Side-chain changes in a minibinder against a DUF3024 domain-containing protein

The binder covered a patch of strands and loops on its target, a DUF3024 domain-containing protein. The strands presented leucine, methionine and tryptophan among arginines and glutamates, and the loops, including the chain's tail, added further aromatic side chains.

Target sequence: MAFNDLEFHAIKKEVEVFVESIRPPVHIRDGLDIVFTIDDQSIEIGEKRPVWRGEPGEFSVLASVKITYVRTGSEWKLYWMRASERWELYQTVDTLTEALEIVRADTHCCFFG

Starting binder, 65 residues: MSKAEFERMKFLPMAARWAYLDIKQAGEDLTEAEAAMERVDEAEDNDDPAEILRILEDLQNRYFA

The two are predicted to dock like this:
């Protein structure tokens, strides 16, 4: 079940604050930025950079983090992206805040390297 | 391996993922690159960064040389 409007707003704000805290300085962002999307019950966070040998304004996004809310267990599943483009479960946690703190720490270099 | 090389080796799977995405965006035939990325997963599970480096170098030589 997708997030309702109140849930979506709260989640989006928390993720916006987090992403802003790890974004590169403004003057670098045309070459490397951090972006996110929220779809259904999942948040994806990735790195954005210009397409190699692409047209100006063309960008690629490399998805690195997926965080999914599981209503039946009132829990969040944190995934990392394998080289094969497979999402693999990293950890299940109680709150979105805890999932984001694990991503920030990146102790095992699974998310942003 | 030097300290600087060790620090860079922590980023090898990510480097491979970017190389793969660049190959995909360039419209290249992905057959060998996809197989290479499966081998990166396996090397990462085996804690074998030297194999990841070999795979990355092979991709770079094939697609970016």
């Amino acid at each position: 079940m997708a997030f309702n409007d109140l849930e979506f707003h709260a989640i989006k704000k928390e993720v916006e604050v987090f992403v802003e805290s790890i974004r590169p300085p403004v003057h670098i962002r045309d070459g490397l930025d951090i972006v996110f999307t929220i779809d259904d019950q999942s948040i994806e966070i990735g790195e954005k950079r210009p397409v190699w040998r692409g047209e100006p304004g063309e960008f690629s996004v490399l998805a690195s983090v997926k965080i999914t809310y599981v209503r039946t267990g009132s829990e969040w599943k944190l995934y990392w992206m394998r080289a094969s483009e497979r999402w693999e479960l990293y950890q299940t946690v109680d709150t979105l805040t805890e999932a984001l703190e694990i991503v920030r720490a990146d102790t095992h270099c699974c998310f942003f390297g | 391996m030097s300290k600087a090389e060790f620090e860079r080796m922590k980023f090898l799977p990510m480097a491979a993922r970017w190389a793969y995405l660049d190959i995909k965006q360039a419209g290249e035939d992905l057959t060998e690159a996809e197989a290479a990325m499966e081998r990166v997963d396996e090397a990462e599970d085996n804690d074998d960064p030297a194999e990841i480096l070999r795979i990355l170098e092979d991709l770079q030589n094939r697609y970016f040389a």

Every structure and binding effect described here was predicted by computation, not measured. The binder's first helix lay across target E47, R49 and L62 and reached the tail, while its second met the turn from target R82 to R86. Each step mutated the incumbent, the best binder up to that point.

Step 1. F64L, in the binder's closing loop, gave a predicted gain. Leucine rested against target W52 as phenylalanine had, and binder A65 gained a backbone hydrogen bond to target R53, although binder D22 lost its salt bridge to target R49. The smaller side chain may have let the loop settle closer. This variant became the incumbent.

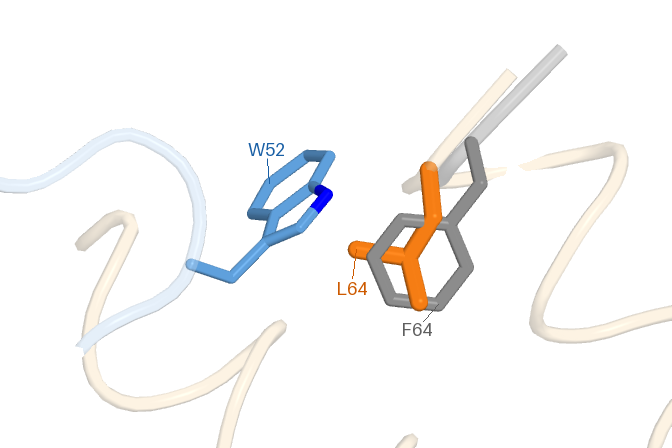
F64L beside target W52, with the old side chain gray, the new one orange and target residues blue. Throughout, dashed lines are the polar contacts of just the one model drawn; the discussion ignores those that don't recur across predictions.

Step 2. M37W, on the second helix, came out far behind in the prediction. Either side chain touched target A83, but binder Y20 and K24 lost target E85, and binder E38 lost target R86. The rigid indole probably needed more room beside this turn than flexible methionine did.

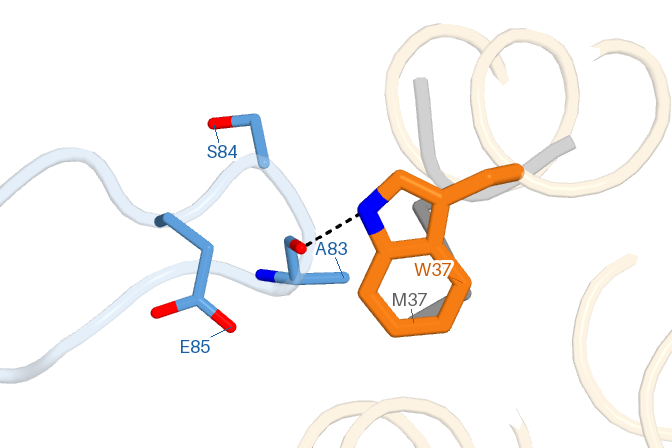
M37W with target A83, S84 and E85.

Step 3. R17N and Q25E, both on the first helix, brought a large predicted loss. Binder R17 had lain against target L62, M81 and A83 and hydrogen-bonded to target S64 and the A63 backbone, while binder Q25 had bonded to target S60. The variant could not be placed reliably. Asparagine's short reach was a plausible cause, but the two mutations were not separated.

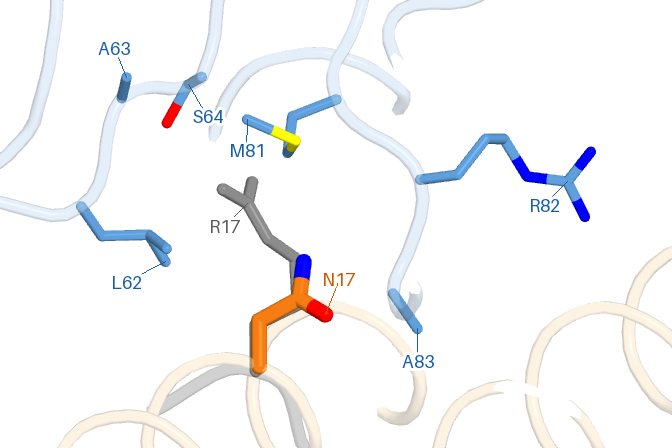
R17N among target L62, A63, S64, M81, R82 and A83.

Step 4. E38A, on the second helix, left the prediction about level, and the incumbent stayed. Alanine gave up the salt bridge to target R86, and binder D41 lost its own bridge to that arginine. Pairing with it therefore appeared dispensable, unless a new contact between binder M14 and target E47 compensated.

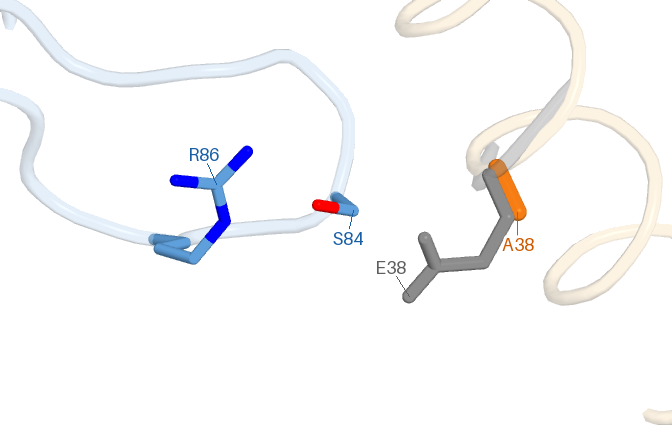
E38A near target S84 and R86.

Step 5. With Y20L and L21E on the first helix, the design fell far behind in the prediction. Binder Y20 had leaned on target E85, and binder L21 on target L62; afterward, no dependable binding arrangement emerged. Placing a carboxylate against leucine may have been costly, as may removing the ring.

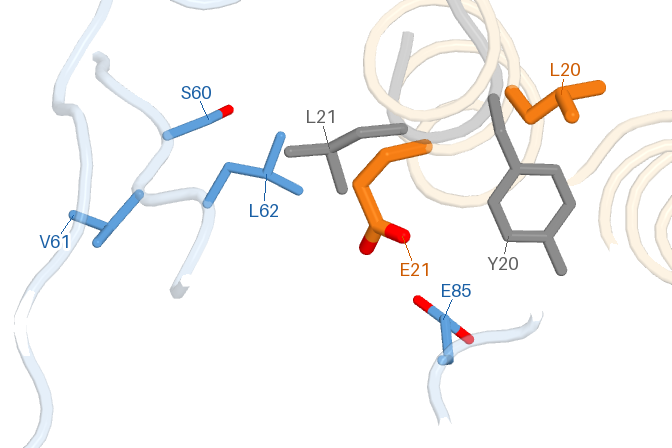
Y20L and L21E, overlaid on the earlier pose, with target S60, V61, L62 and E85.

Step 6. F11K and W18Y, also on the first helix, produced a large predicted loss. Binder F11 had touched target G113, while binder W18 had covered target E47, R49, S60 and L62 and hydrogen-bonded to the glutamate. The variant's position was uncertain. Tyrosine may have been unable to replace the broad indole, though the lysine could also have contributed.

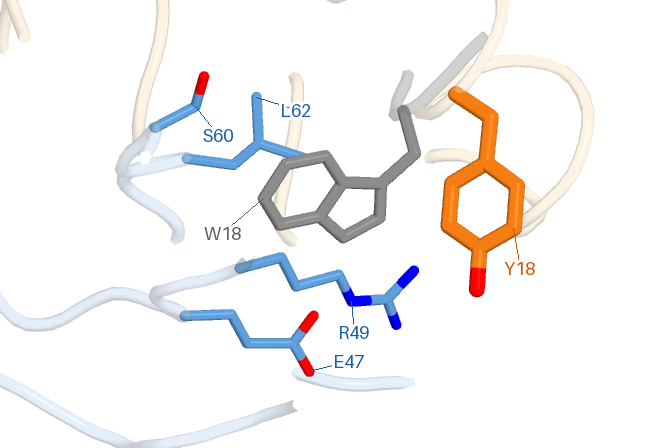
W18Y, overlaid on the earlier pose, with target E47, R49, S60 and L62.

Step 7. Q25H on the first helix and L64V in the closing loop came out far behind in the prediction. Histidine traded a hydrogen bond to target S60 for contact with target V51. Valine, perhaps too short, no longer held target W52, and the bond from binder A65 to target R53 vanished.

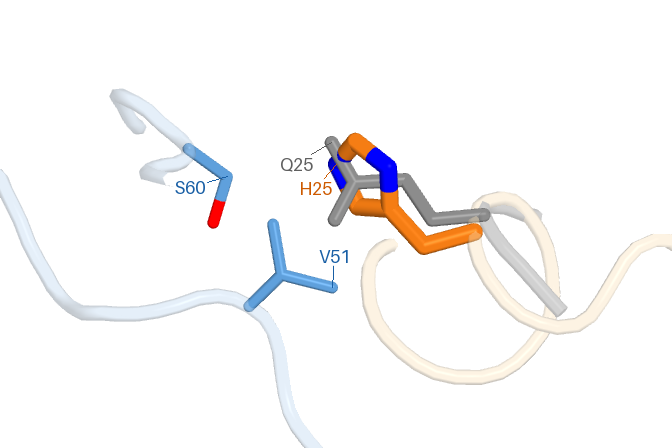
Q25H beside target V51 and S60.

Step 8. E44D, on the second helix, made little predicted difference and was not kept. Glutamate had touched target W80 and formed a salt bridge with target R82, whereas the shorter aspartate only grazed them. Those contacts seemed to add little.

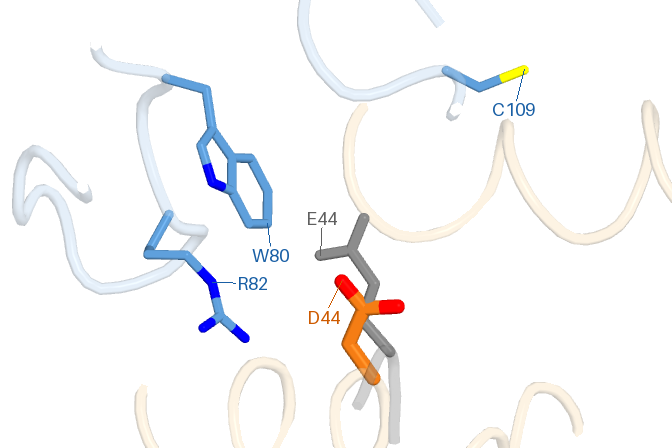
E44D with target W80, R82 and C109.

Step 9. D41Y, on the second helix, led to a predicted loss. Aspartate had paired with target R82 and R86 and made hydrogen bonds along target R82, A83 and S84. Tyrosine merely lay against the last two, and binder Y20, K24 and M37 lost their contacts. A compact carboxylate apparently suited this turn, and new contacts from binder M14 and R17 did not make up for it.

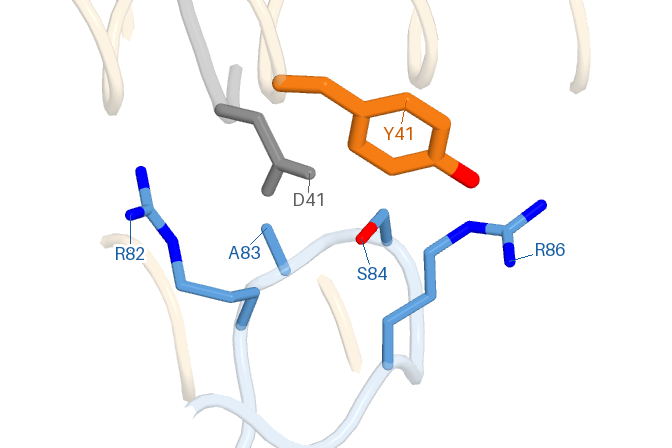
D41Y at target R82, A83, S84 and R86.

Step 10. Combining Y20L on the first helix with D45P on the second gave a large predicted loss. Leucine lost the tyrosine's contact with target E85, and proline lost the aspartate's bridge to target R82. The binder shifted, loosening its hold on target A83. Proline, lacking a backbone amide hydrogen, may also have disturbed the helix.

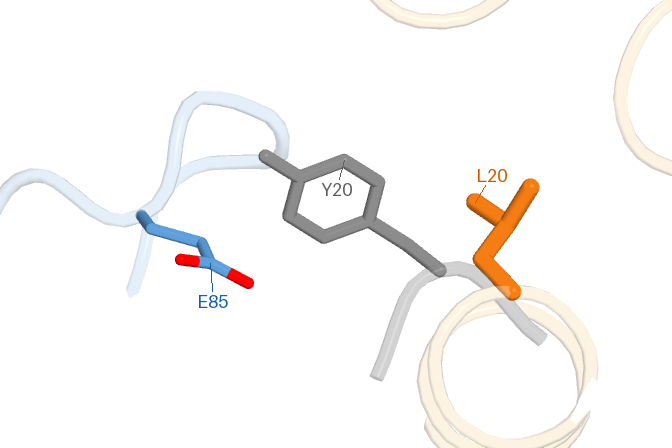
Y20L opposite target E85.

Step 11. Q25M on the first helix and D41S on the second put the design far behind in the prediction. Methionine met target V51 in place of S60. Serine retained only the backbone hydrogen bond to target R82, and binder Y20 and K24 again lost target E85. This fitted a need for the aspartate's network, without excluding a cost from methionine.

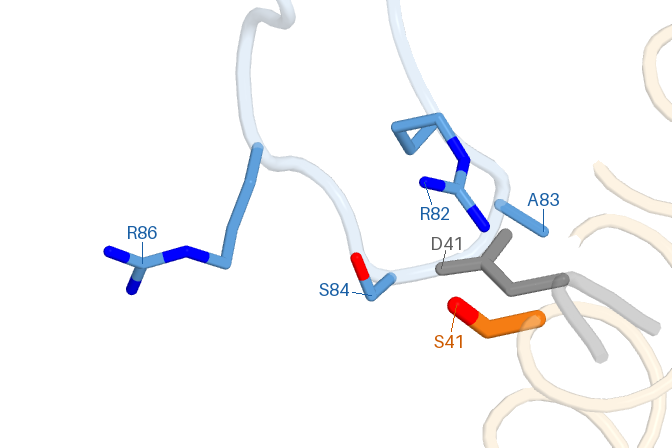
D41S at target R82, A83, S84 and R86.

Step 12. P13A on the first helix and E34R on the second brought a large predicted gain. Neither position held a steady target contact before or after. Elsewhere, binder F6, K10 and M14 gained contacts with target H108, C110 and G113, respectively, while binder Q25 lost its hydrogen bond and E44 its salt bridge. Removing proline may have let the first helix fit the tail better, but neither mutation was tested alone. Both passed into the new incumbent.

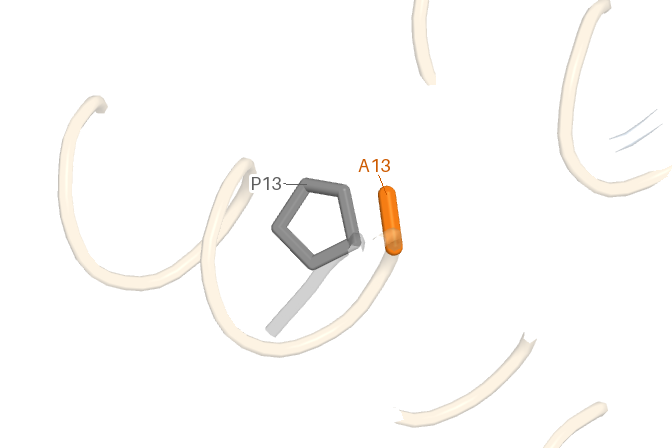
P13A, with no target residue near enough to draw.

Step 13. Y20S and D45M, on the first and second helices, came out far behind in the prediction. Serine did not engage target E85, and binder K24 lost its bridge there too. Methionine still touched target R82 but could not pair with its charge. Either change could have mattered, despite the restored bridge from binder E44.

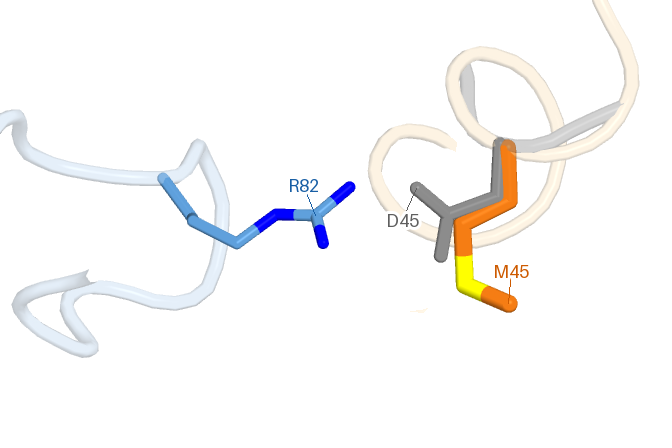
D45M beside target R82.

Step 14. Y20W alone ran about even with the incumbent in the prediction and was not adopted. Tryptophan preserved the contact with target E85 and added a hydrogen bond to it, suggesting that either large aromatic side chain served at this first-helix position.

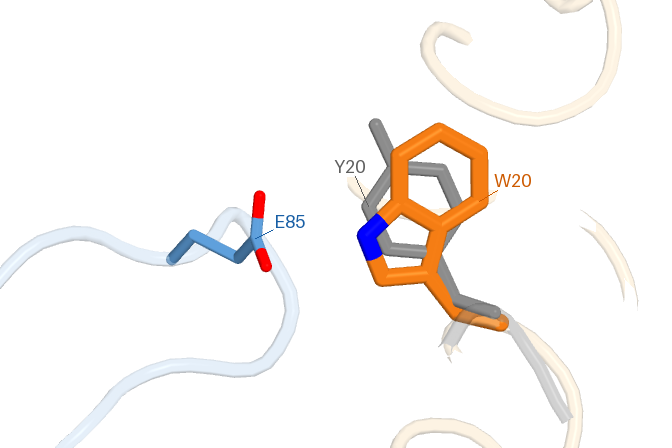
Y20W opposite target E85.

Step 15. Q60Y, on the third helix, caused a large predicted loss. Neither glutamine nor tyrosine engaged the target steadily. Binder A65 lost its bond to target R53, but the contacts did not readily explain so large an effect.

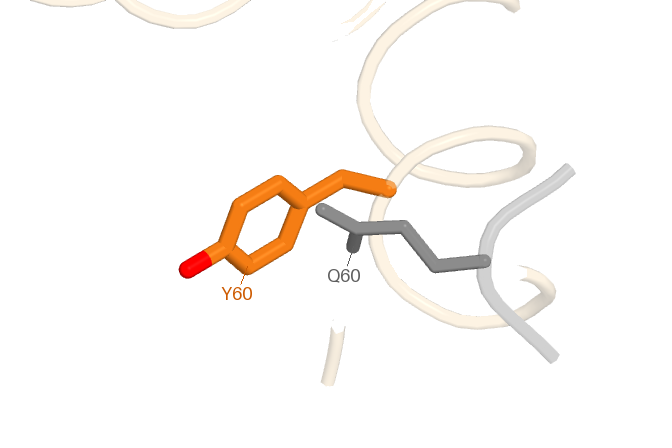
Q60Y, with the old binder overlaid on the new pose and no target residue near enough to draw.

Step 16. L21K, on the first helix, left the prediction essentially unchanged, so the incumbent kept leucine. Lysine maintained the contacts with target S60 and L62 and hydrogen-bonded to the backbone of target V61. Its long hydrocarbon stem probably stood in for leucine.

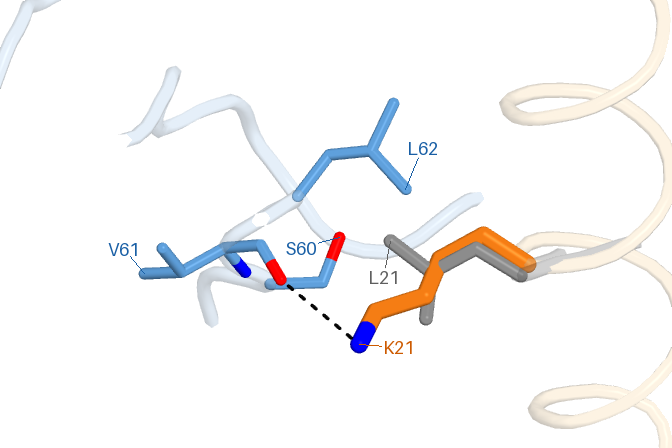
L21K over target S60, V61 and L62.

Step 17. For K10H on the first helix with D45Y on the second, the predicted loss was large. Histidine gave up target C110 but bonded to the backbone of target C109 and F112, while binder M14 lost target F112 and G113. Tyrosine touched target R82 without a salt bridge and bonded to target E88. The added hydrogen bonds apparently did not repay what was displaced.

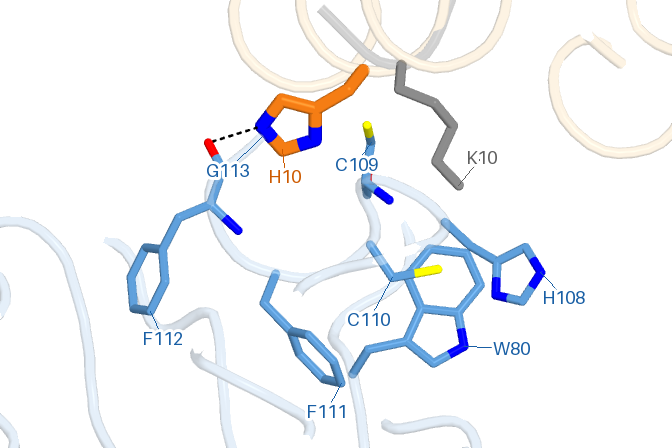
K10H with target W80 and the tail from H108 to G113.

Step 18. Y20K and L21E, neighbors on the first helix, landed far behind in the prediction. The old residues had covered target E85, S60 and L62, and the variant had no trustworthy placement. As in step 5, glutamate may have been unsuitable, but the aromatic ring was again removed alongside it.

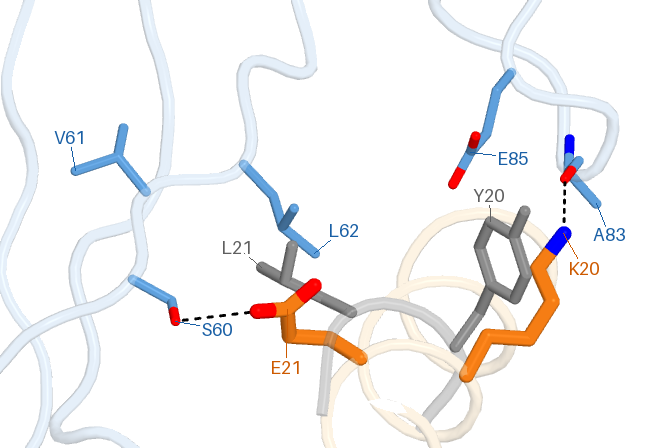
Y20K and L21E with target S60, V61, L62, A83 and E85.

Step 19. K10N and D22L, on the first helix, resulted in a large predicted loss. Asparagine bonded to the target's tail as histidine had, again giving up target C110. Leucine kept target W52 but could not sustain the salt bridge to target R49, which this incumbent had regained. Binder L21 also lost target S60 and L62, and binder M14 lost target G113, suggesting a less well seated helix.

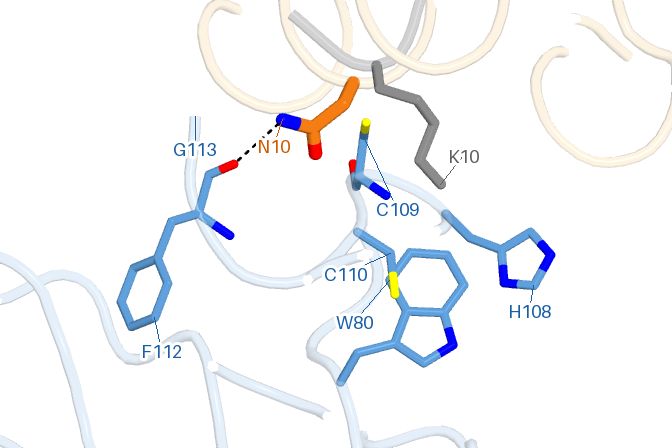
K10N with target W80, H108, C109, C110, F112 and G113.

The best design overall was the incumbent from step 12, carrying F64L, P13A and E34R. It came out far ahead of the start in the prediction, with a confidently modelled interface.

Final binder: MSKAEFERMKFLAMAARWAYLDIKQAGEDLTEARAAMERVDEAEDNDDPAEILRILEDLQNRYLA

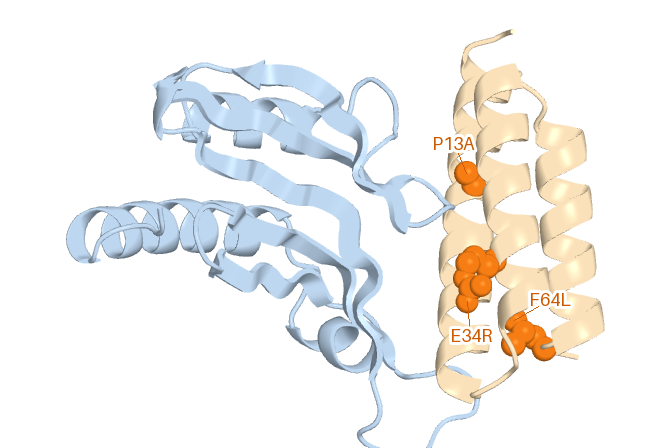
The final complex, with the target pale blue, the binder pale orange and side chains differing from the start as orange spheres.

The predictions favored a first helix that spread binder R17, W18 and L21 around target L62 and brought binder F6, K10 and M14 to the tail. They accepted leucine or lysine at binder position 21, and tyrosine or tryptophan at 20, facing target E85. At the target's turn, single mutations supported aspartate at binder 41 and methionine over tryptophan at 37, whereas 38 and 44 tolerated shorter side chains. Leucine at binder 64 suited target W52, and alanine at 13 with arginine at 34 helped as a pair without steady target contact.

The predictions argued against tryptophan at binder 37 and tyrosine at 41 or 60. With less certainty, because the mutations came in pairs, they also argued against shortening binder R17 or W18, replacing K10, putting glutamate at 21, removing the ring at 20, or giving up the aspartates at 22 and 45 that met target R49 and R82.